# Minibinder design review: a Limosilactobacillus cyclic nucleotide-binding domain-containing protein

The target was a cyclic nucleotide-binding domain-containing protein from Limosilactobacillus.

Target sequence: MIKSEAIILSINEVYEAINSDSQVRQLMRTVPLNILERMRVRYFASKQFVLHQDERYDHTYLLVSGRVKVFLNSPSGKQVVLDVYEPGMFLGEQEAIINRPYSASIVNISPVTVLEMANADFVEWT

Starting binder sequence: DREVMLRFQRLMYRAHELGPEAAEEAQRVHRFRKSRFPRFLPRILAGEATREEQIEFIEQNDREQVRALEELVRRAEAR

Predicted complex (target, then binder):
Amino acid sequence: MIKSEAIILSINEVYEAINSDSQVRQLMRTVPLNILERMRVRYFASKQFVLHQDERYDHTYLLVSGRVKVFLNSPSGKQVVLDVYEPGMFLGEQEAIINRPYSASIVNISPVTVLEMANADFVEWT
Amino acid sequence: DREVMLRFQRLMYRAHELGPEAAEEAQRVHRFRKSRFPRFLPRILAGEATREEQIEFIEQNDREQVRALEELVRRAEAR
């Protein structure tokens, strides 16, 4: 069966992203093909990848390149920085497993590449 | 659960209000607790943990984080 050209290009892009980082490659060793085929590589310029504290999201992300800041906004409006994540770290994986809102906000502080997967696919994989 | 998440947030806010030393200590607690899940994740991805075990690990880790943050805030407030 010949897959659509868009699906083939998407799969190739995902494999290239996986192979760009050794930790990502190791994590992705067990991903089923049907889930891999539904993943998307997403690219964001600095400050364009934003996830908000206390909101629910339908996707889990794996950081392939670049850096994201993890922080809280206090009731006074001050930013409380928790950490800076680097390639090989998941975003939203625990929230997908226990079905809860994000406990903190995320913003990319460099251009990033992420692998995007539906929460249901992440839960099926795990 | 949600109550534990909200408690976590409030404790981080409070640590930040208490000064840079407390804020830094709170960041270290968070980083330590966040680092435990990536070590567990390979077992999950290998199918070596049931969904119940995954949920319990996350919930227990969250409760331990809150407990550690409560202790550090208590110490900082006593100064």

All structures and binding effects described here were predicted by computation, and none is an experimental finding.

## The target's strands, helices and chain end

With Y13L, F37R, I55W and I58N applied to the starting design, predicted binding was greatly reduced. The binder's Tyr13 had hydrogen-bonded to target Gln53 and the Asn73 backbone, which leucine could not do. Arg37 lost phenylalanine's contacts with target Glu93, Gln94 and Ile97, Asn58 only grazed that helix, and Trp55 stayed against target Ile98. Lost hydrogen bonds and lost hydrophobic cover probably both contributed.

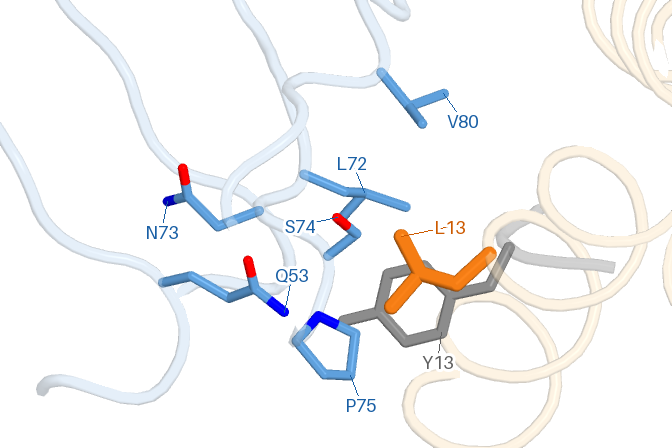
Y13L, with the old side chain in gray, the new one in orange, and target residues including Gln53, Leu72 and Asn73 in blue. The close-ups each come from a single predicted structure, whose polar contacts are dashed; the text counts only contacts that most of the models share.

With Q27S, K34R, R51M and I58W in place, modelled binding was weaker than for the starting design, still the best design so far. The shorter Ser27 gave up a hydrogen bond to the backbone of target Val81, and Met51 traded hydrogen bonds to target Val123 and Thr126 for nonpolar contact. Arg34 kept the salt bridge to target Glu93, while Trp58 shifted from target Ile98 toward Glu93. The missing hydrogen bonds offered a plausible cause.

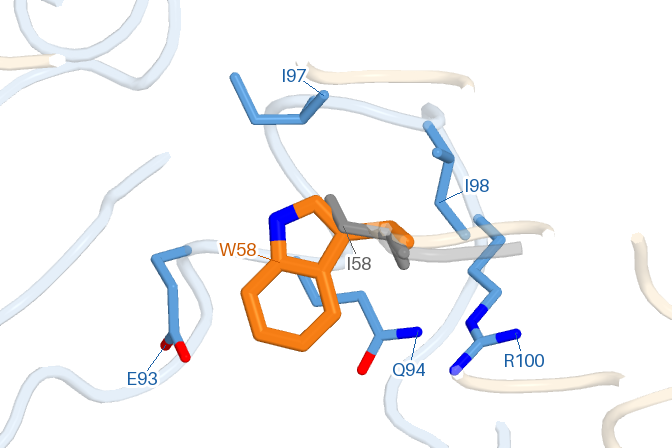
I58W beside target Glu93, Gln94, Ile97 and Ile98.

For R51K alone, the prediction against the best design so far came out equivalent, and the edit was not kept. Like arginine, lysine hydrogen-bonded to target Val123 and Thr126, including their backbones. Either long, positively charged donor appeared to suit this end of the target chain.

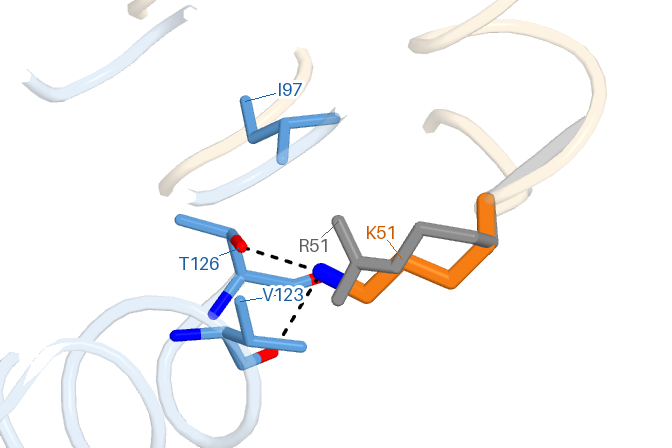
R51K with target Ile97, Val123 and Thr126.

The combination of Y13F, R31M, F37L and L41K seemed to hurt predicted binding. Phe13 still lay on the target strand around Leu72 but had no hydroxyl for hydrogen bonding, and neutral Met31 lost the salt bridge to target Asp83. The smaller Leu37 reached only target Gln94, and Lys41 left target Phe90, where leucine had rested. Any of these losses could have mattered.

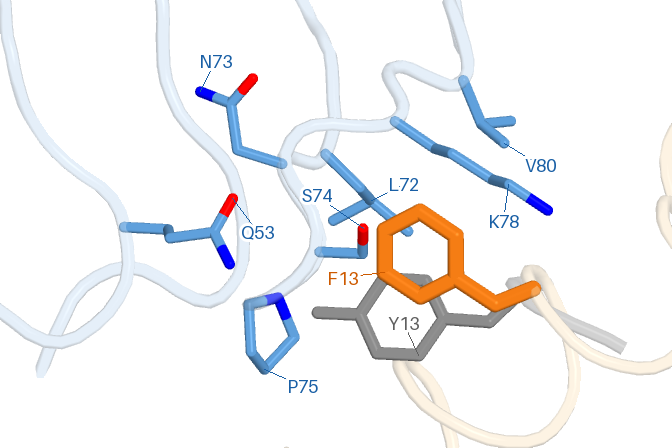
Y13F near target Gln53, Leu72, Asn73 and Val80.

With R2M, Q9F, R51Y and I58Q applied, binding was expected to fall sharply. This mutant could not be placed reliably on the target, so no new contacts explained the result. Beforehand, binder Arg2 had had no stable partner, whereas Gln9 and Arg51 had supplied hydrogen bonds and Ile58 had covered target Ile97 and Ile98.

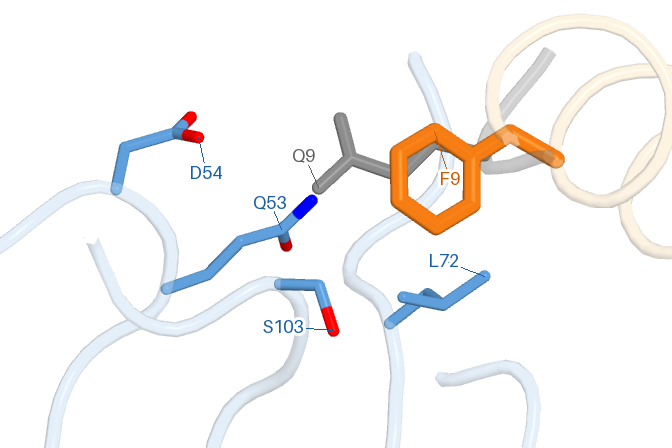
Q9F with target Gln53, Asp54, Leu72 and Ser103.

With I44L in place, computed binding was about the same as for the best design so far. Leucine leaned on target Thr126 as isoleucine had, suggesting that the branching of this side chain mattered little. The starting design was retained.

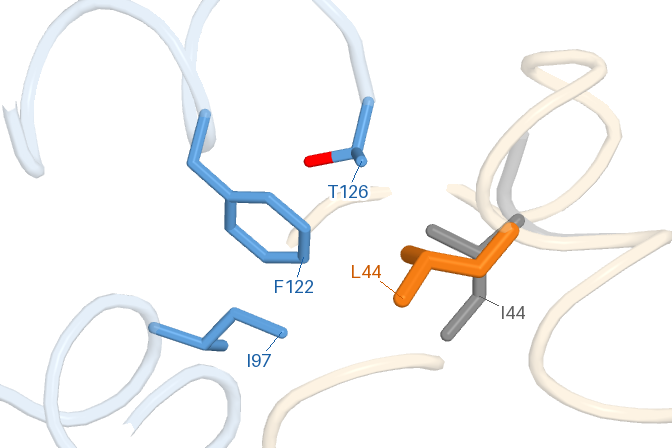
I44L near target Ile97, Phe122 and Thr126.

The mutant carrying H16F, H30F, R51K and E56D was predicted to bind better and became the best design so far, with all four edits carried forward. Phe16 took over histidine's contact with target Val80, which binder Met12 now also touched, and Phe30 reached target Asp83 as well as Leu82. Lys51 preserved arginine's hydrogen bonds, and position 56 had no lasting contact before or after. Since R51K alone had been neutral, a more hydrophobic surface against target Val80 and Leu82 was the likeliest explanation, though neither phenylalanine was tested alone.

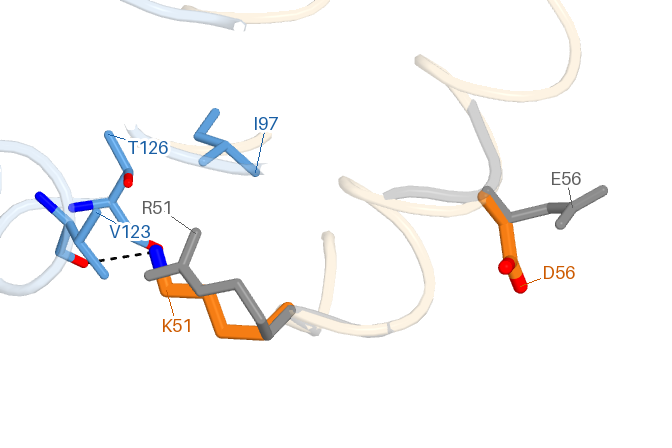
R51K and E56D, shown with target Ile97, Val123 and Thr126.

## Around target Asp54, Leu72 and Tyr85

The Q9I edit seemed to weaken modelled binding. The binder's Gln9 had hydrogen-bonded to target Asp54 and the Ser103 backbone while resting on Leu72. Isoleucine kept only the Leu72 contact, and binder Tyr13 also lost its bond to target Gln53. A new salt bridge from binder Arg2 to target Asp54 did not make up the difference, suggesting that position 9 needed a polar tip.

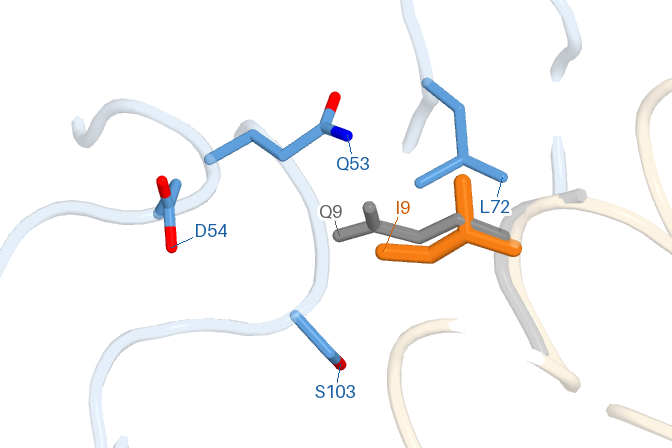
Q9I among target Gln53, Asp54, Leu72 and Ser103.

With M5Q, R31K, K34D and I58F applied, predicted binding was maintained. Gln5 added hydrogen bonds to target Ser103 and the Pro101 backbone, and Phe58 covered the same residues as isoleucine. Lys31 lost a bond to the backbone of target Leu82. Asp34 hydrogen-bonded to target Tyr85 but gave up the Glu93 salt bridge and brought a negative charge near target Asp83. Gains and losses may have cancelled.

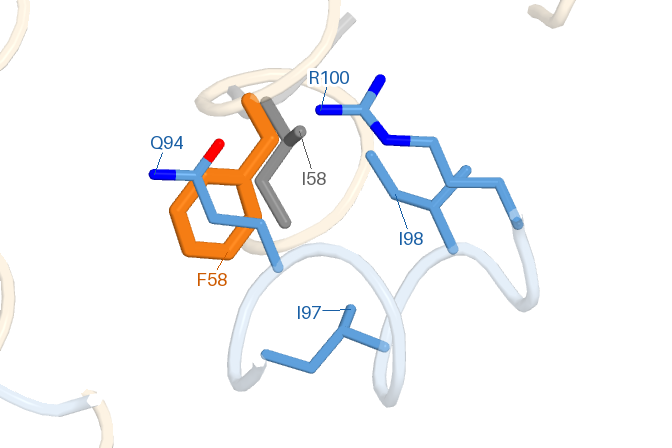
I58F beside target Gln94, Ile97 and Ile98.

With K34N in place, computed binding matched that of the best design so far, which stayed unchanged. Asparagine remained against target Tyr85 and hydrogen-bonded to it, while binder Arg33 found target Gln94, close to the like-charged Arg100. Lysine's salt bridge to target Glu93 therefore appeared replaceable.

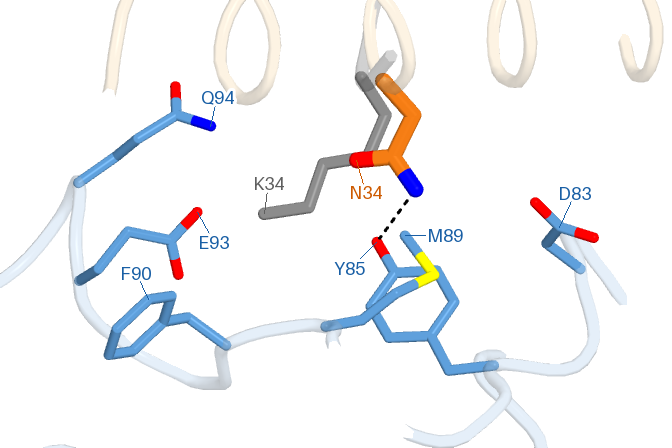
K34N with target Asp83, Tyr85 and Glu93.

Set against the best design so far, the mutant with F8E, Y13F, Q27G and I58V was predicted to be worse. Charged Glu8 abandoned the ring's contacts with target Leu82 and Ser103. Phe13 lost the hydrogen bonds to target Gln53 and Asn73, and Gly27 lost the bond to the target's Val81 backbone. Val58 kept isoleucine's partners, so the cost more probably arose along the target's strands.

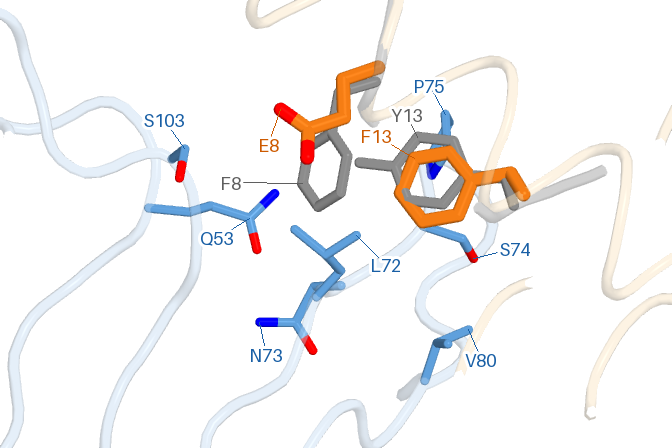
Y13F and F8E with target Gln53, Leu72, Asn73 and Ser103.

## The Trp125 patch and the Asp83 strand of the target

Together, F16H, L45M, K51L and I55L seemed to hurt in the prediction. Leu51 could not reproduce lysine's hydrogen bonds to target Val123 and Thr126, and binder Gln54 lost its bond to Thr126 too. His16 still met target Val80, though with a more polar ring. Met45 left target Leu27 but kept Trp125 and gained Thr30, Phe122 and Thr126, while Leu55 added target Ile97. The extra packing apparently did not repay the losses.

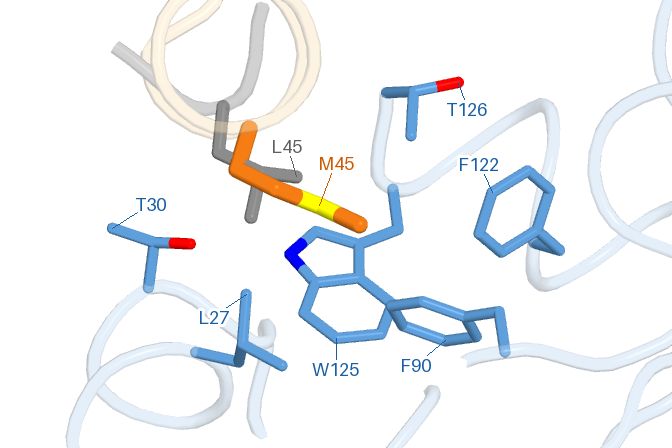
L45M among target Leu27, Thr30, Phe122, Trp125 and Thr126.

With L45F applied, binding was expected to hold steady. The ring kept leucine's contacts with target Leu27 and Trp125 and extended to Thr30 and Thr126. The patch seemed to have room for a larger hydrophobic group without rewarding it.

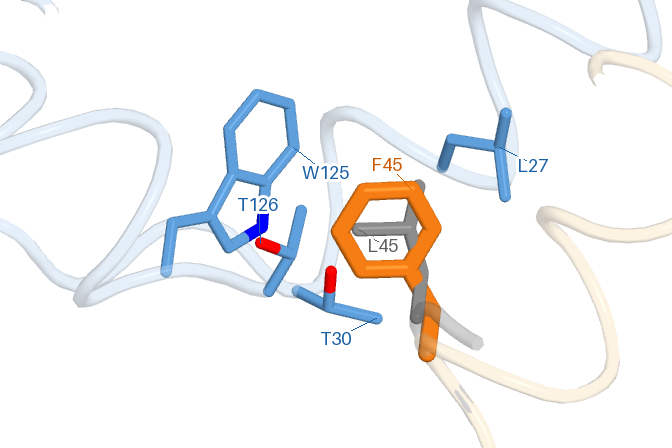
L45F with target Leu27, Thr30, Trp125 and Thr126.

With F30Y, R31V, L45H and D62L in place, modelled binding was level with the best design so far. Tyr30 added a hydrogen bond to target Tyr85, and His45 formed hydrogen bonds to target Thr30 and Trp125. In exchange, Val31 lost the bond to the target's Leu82 backbone and Leu62 lost the salt bridge to target Arg100. The new polar contacts may have offset the lost ones, and none of the edits was kept.

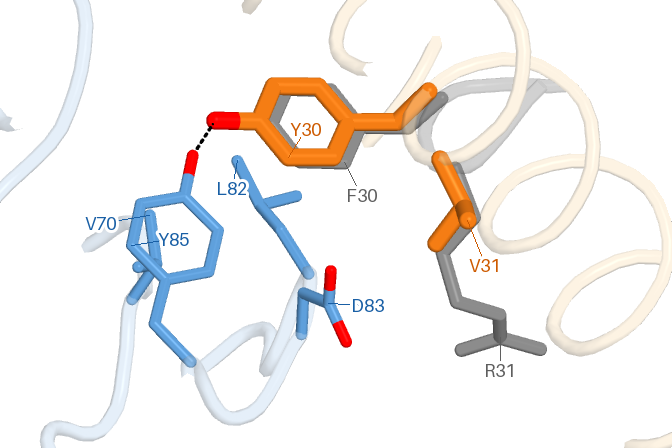
F30Y and R31V beside target Val70, Leu82, Asp83 and Tyr85.

For F8L, R31M, I44R and L45G, the computed result was far worse than for the best design so far. Leu8 no longer reached target Leu82 or Ser103, and Met31 touched target Asp83 without bonding to the Leu82 backbone. Arg44 merely brushed the target's chain end, and Gly45 had no side chain to cover target Leu27 and Trp125. Stripping hydrophobic contact from separate patches at once probably explained the size of the drop.

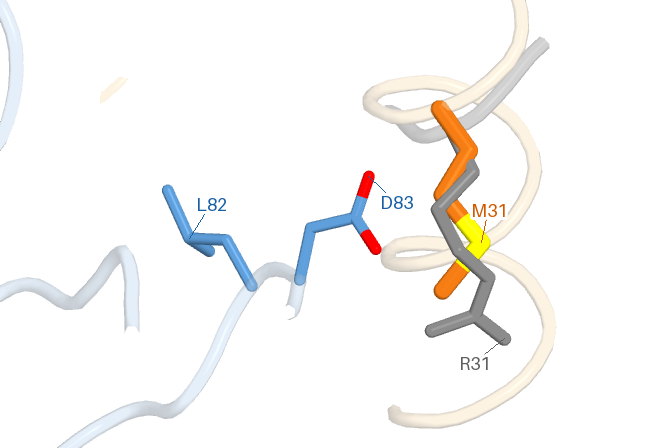
R31M with target Leu82 and Asp83.

## The binder's second helix and its neighbours

The R33F edit seemed to help predicted binding, and this mutant became the best design so far. Neither arginine nor phenylalanine held a stable contact with the target, and binder Met12 lost touch with target Val80, so the contacts did not explain the gain. Arg33 had approached target Arg100 in some earlier mutants, making relief of charge repulsion one untested possibility.

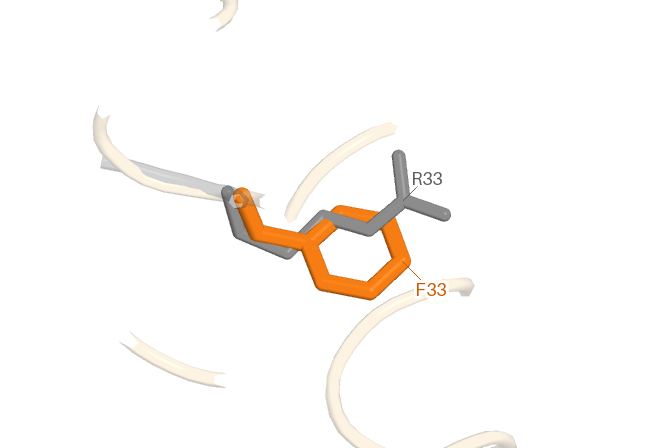
R33F, with no target residue close enough to be drawn.

With M5Q, F30M, L41K and D62E applied, computed binding was reduced. Gln5 gained a hydrogen bond to the backbone of target Pro101, and Glu62 preserved the salt bridge to target Arg100. Met30 kept target Leu82 but lost Asp83, and Lys41 replaced leucine against target Phe90. A charge on that nonpolar surface and the loss of the ring at binder position 30 were the more likely liabilities.

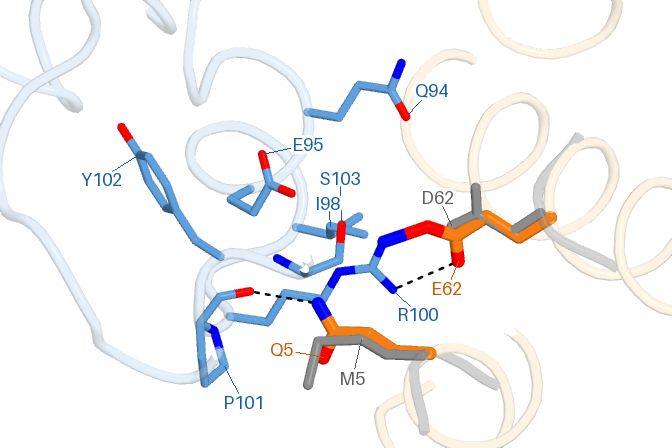
M5Q and D62E near target Arg100, Pro101 and Ser103.

With M5R, Q9R, R10E and K34R in place, predicted binding was comparable to that of the best design so far, which was retained. Arg9 formed a salt bridge with target Asp54 and kept glutamine's contacts with Leu72 and the Ser103 backbone. Arg34 added hydrogen bonds to target Tyr85 and the Phe90 backbone, plus a salt bridge to Glu93. Position 10 stayed out of contact. Looser packing by Arg5 and the loss of binder Tyr13's bond to target Gln53 may have absorbed the gains.

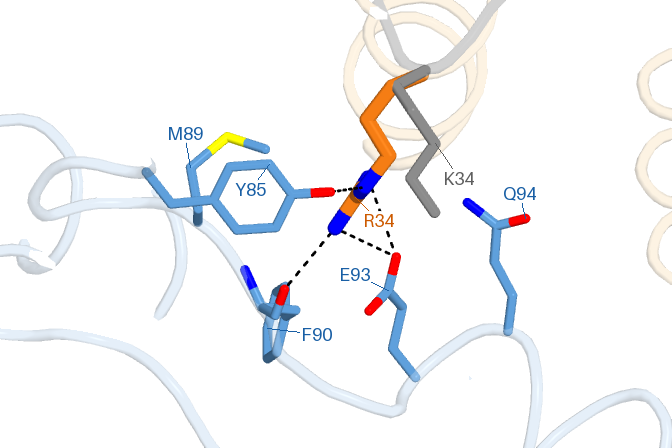
K34R with target Tyr85, Met89, Phe90 and Glu93.

Compared with the best design so far, the mutant with Q9A, Y13L, K51L and I55P was predicted to bind far worse. Ala9, Leu13 and Leu51 retained some packing but none of their predecessors' hydrogen bonds to the target. Pro55 moved from target Ile98 to Ile97 and may also have distorted the binder's third helix, since proline lacks a backbone amide hydrogen.

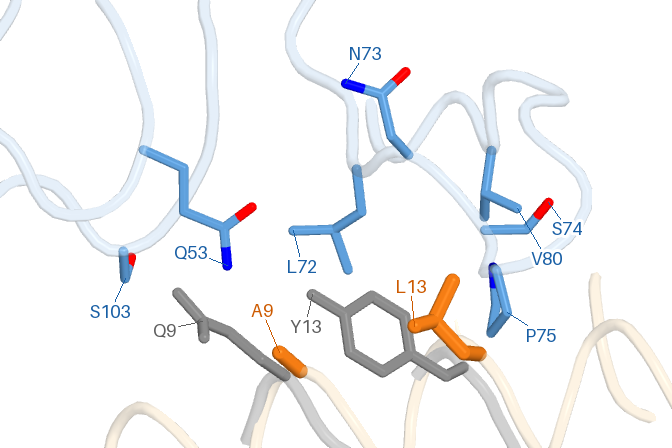
Y13L and Q9A with target Gln53, Leu72, Asn73 and Ser103.

## The interface as a whole

The best design overall carried H16F, H30F, R33F, R51K and E56D. It was predicted to bind better than the start, with a confidently modelled interface.

Final binder sequence: DREVMLRFQRLMYRAFELGPEAAEEAQRVFRFFKSRFPRFLPRILAGEATKEEQIDFIEQNDREQVRALEELVRRAEAR

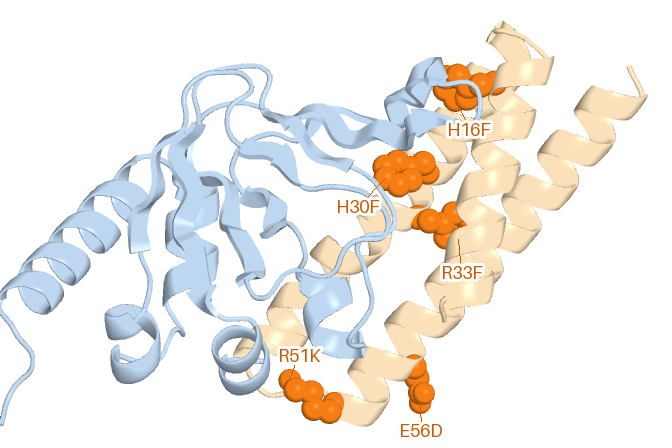
The final complex, with the target in pale blue, the binder in pale orange and side chains that differ from the start as orange spheres.

The predictions favored hydrogen-bonding side chains at binder positions 9, 13 and 51. The cleanest evidence was for Gln9, facing target Asp54 and Ser103: isoleucine alone weakened modelled binding, whereas arginine was tolerated in a combination. Position 51 accepted lysine or arginine against the target's chain end. Every mutant that replaced Tyr13 or Gln27 fared worse, though always with other edits present.

Around these polar contacts, the predictions favored hydrophobic binder residues: Phe8, Met12, Phe16 and Phe30 over the target's strands, Leu41 on its Phe90, Leu45 by its Trp125, and Phe37, Ile55 and Ile58 along its helix bearing Ile97 and Ile98. Phe33 was also preferred, for unclear reasons. Binder position 34 accepted varied polar residues, 44 accepted leucine and 45 accepted rings, all without gain.

The predictions argued mainly against nonpolar replacements at binder positions 9, 13 and 51. On the weaker evidence of combined edits, they also discouraged charges at 8, 37, 41 and 44, amides at 58, glycine at 27 or 45, and proline in the third helix.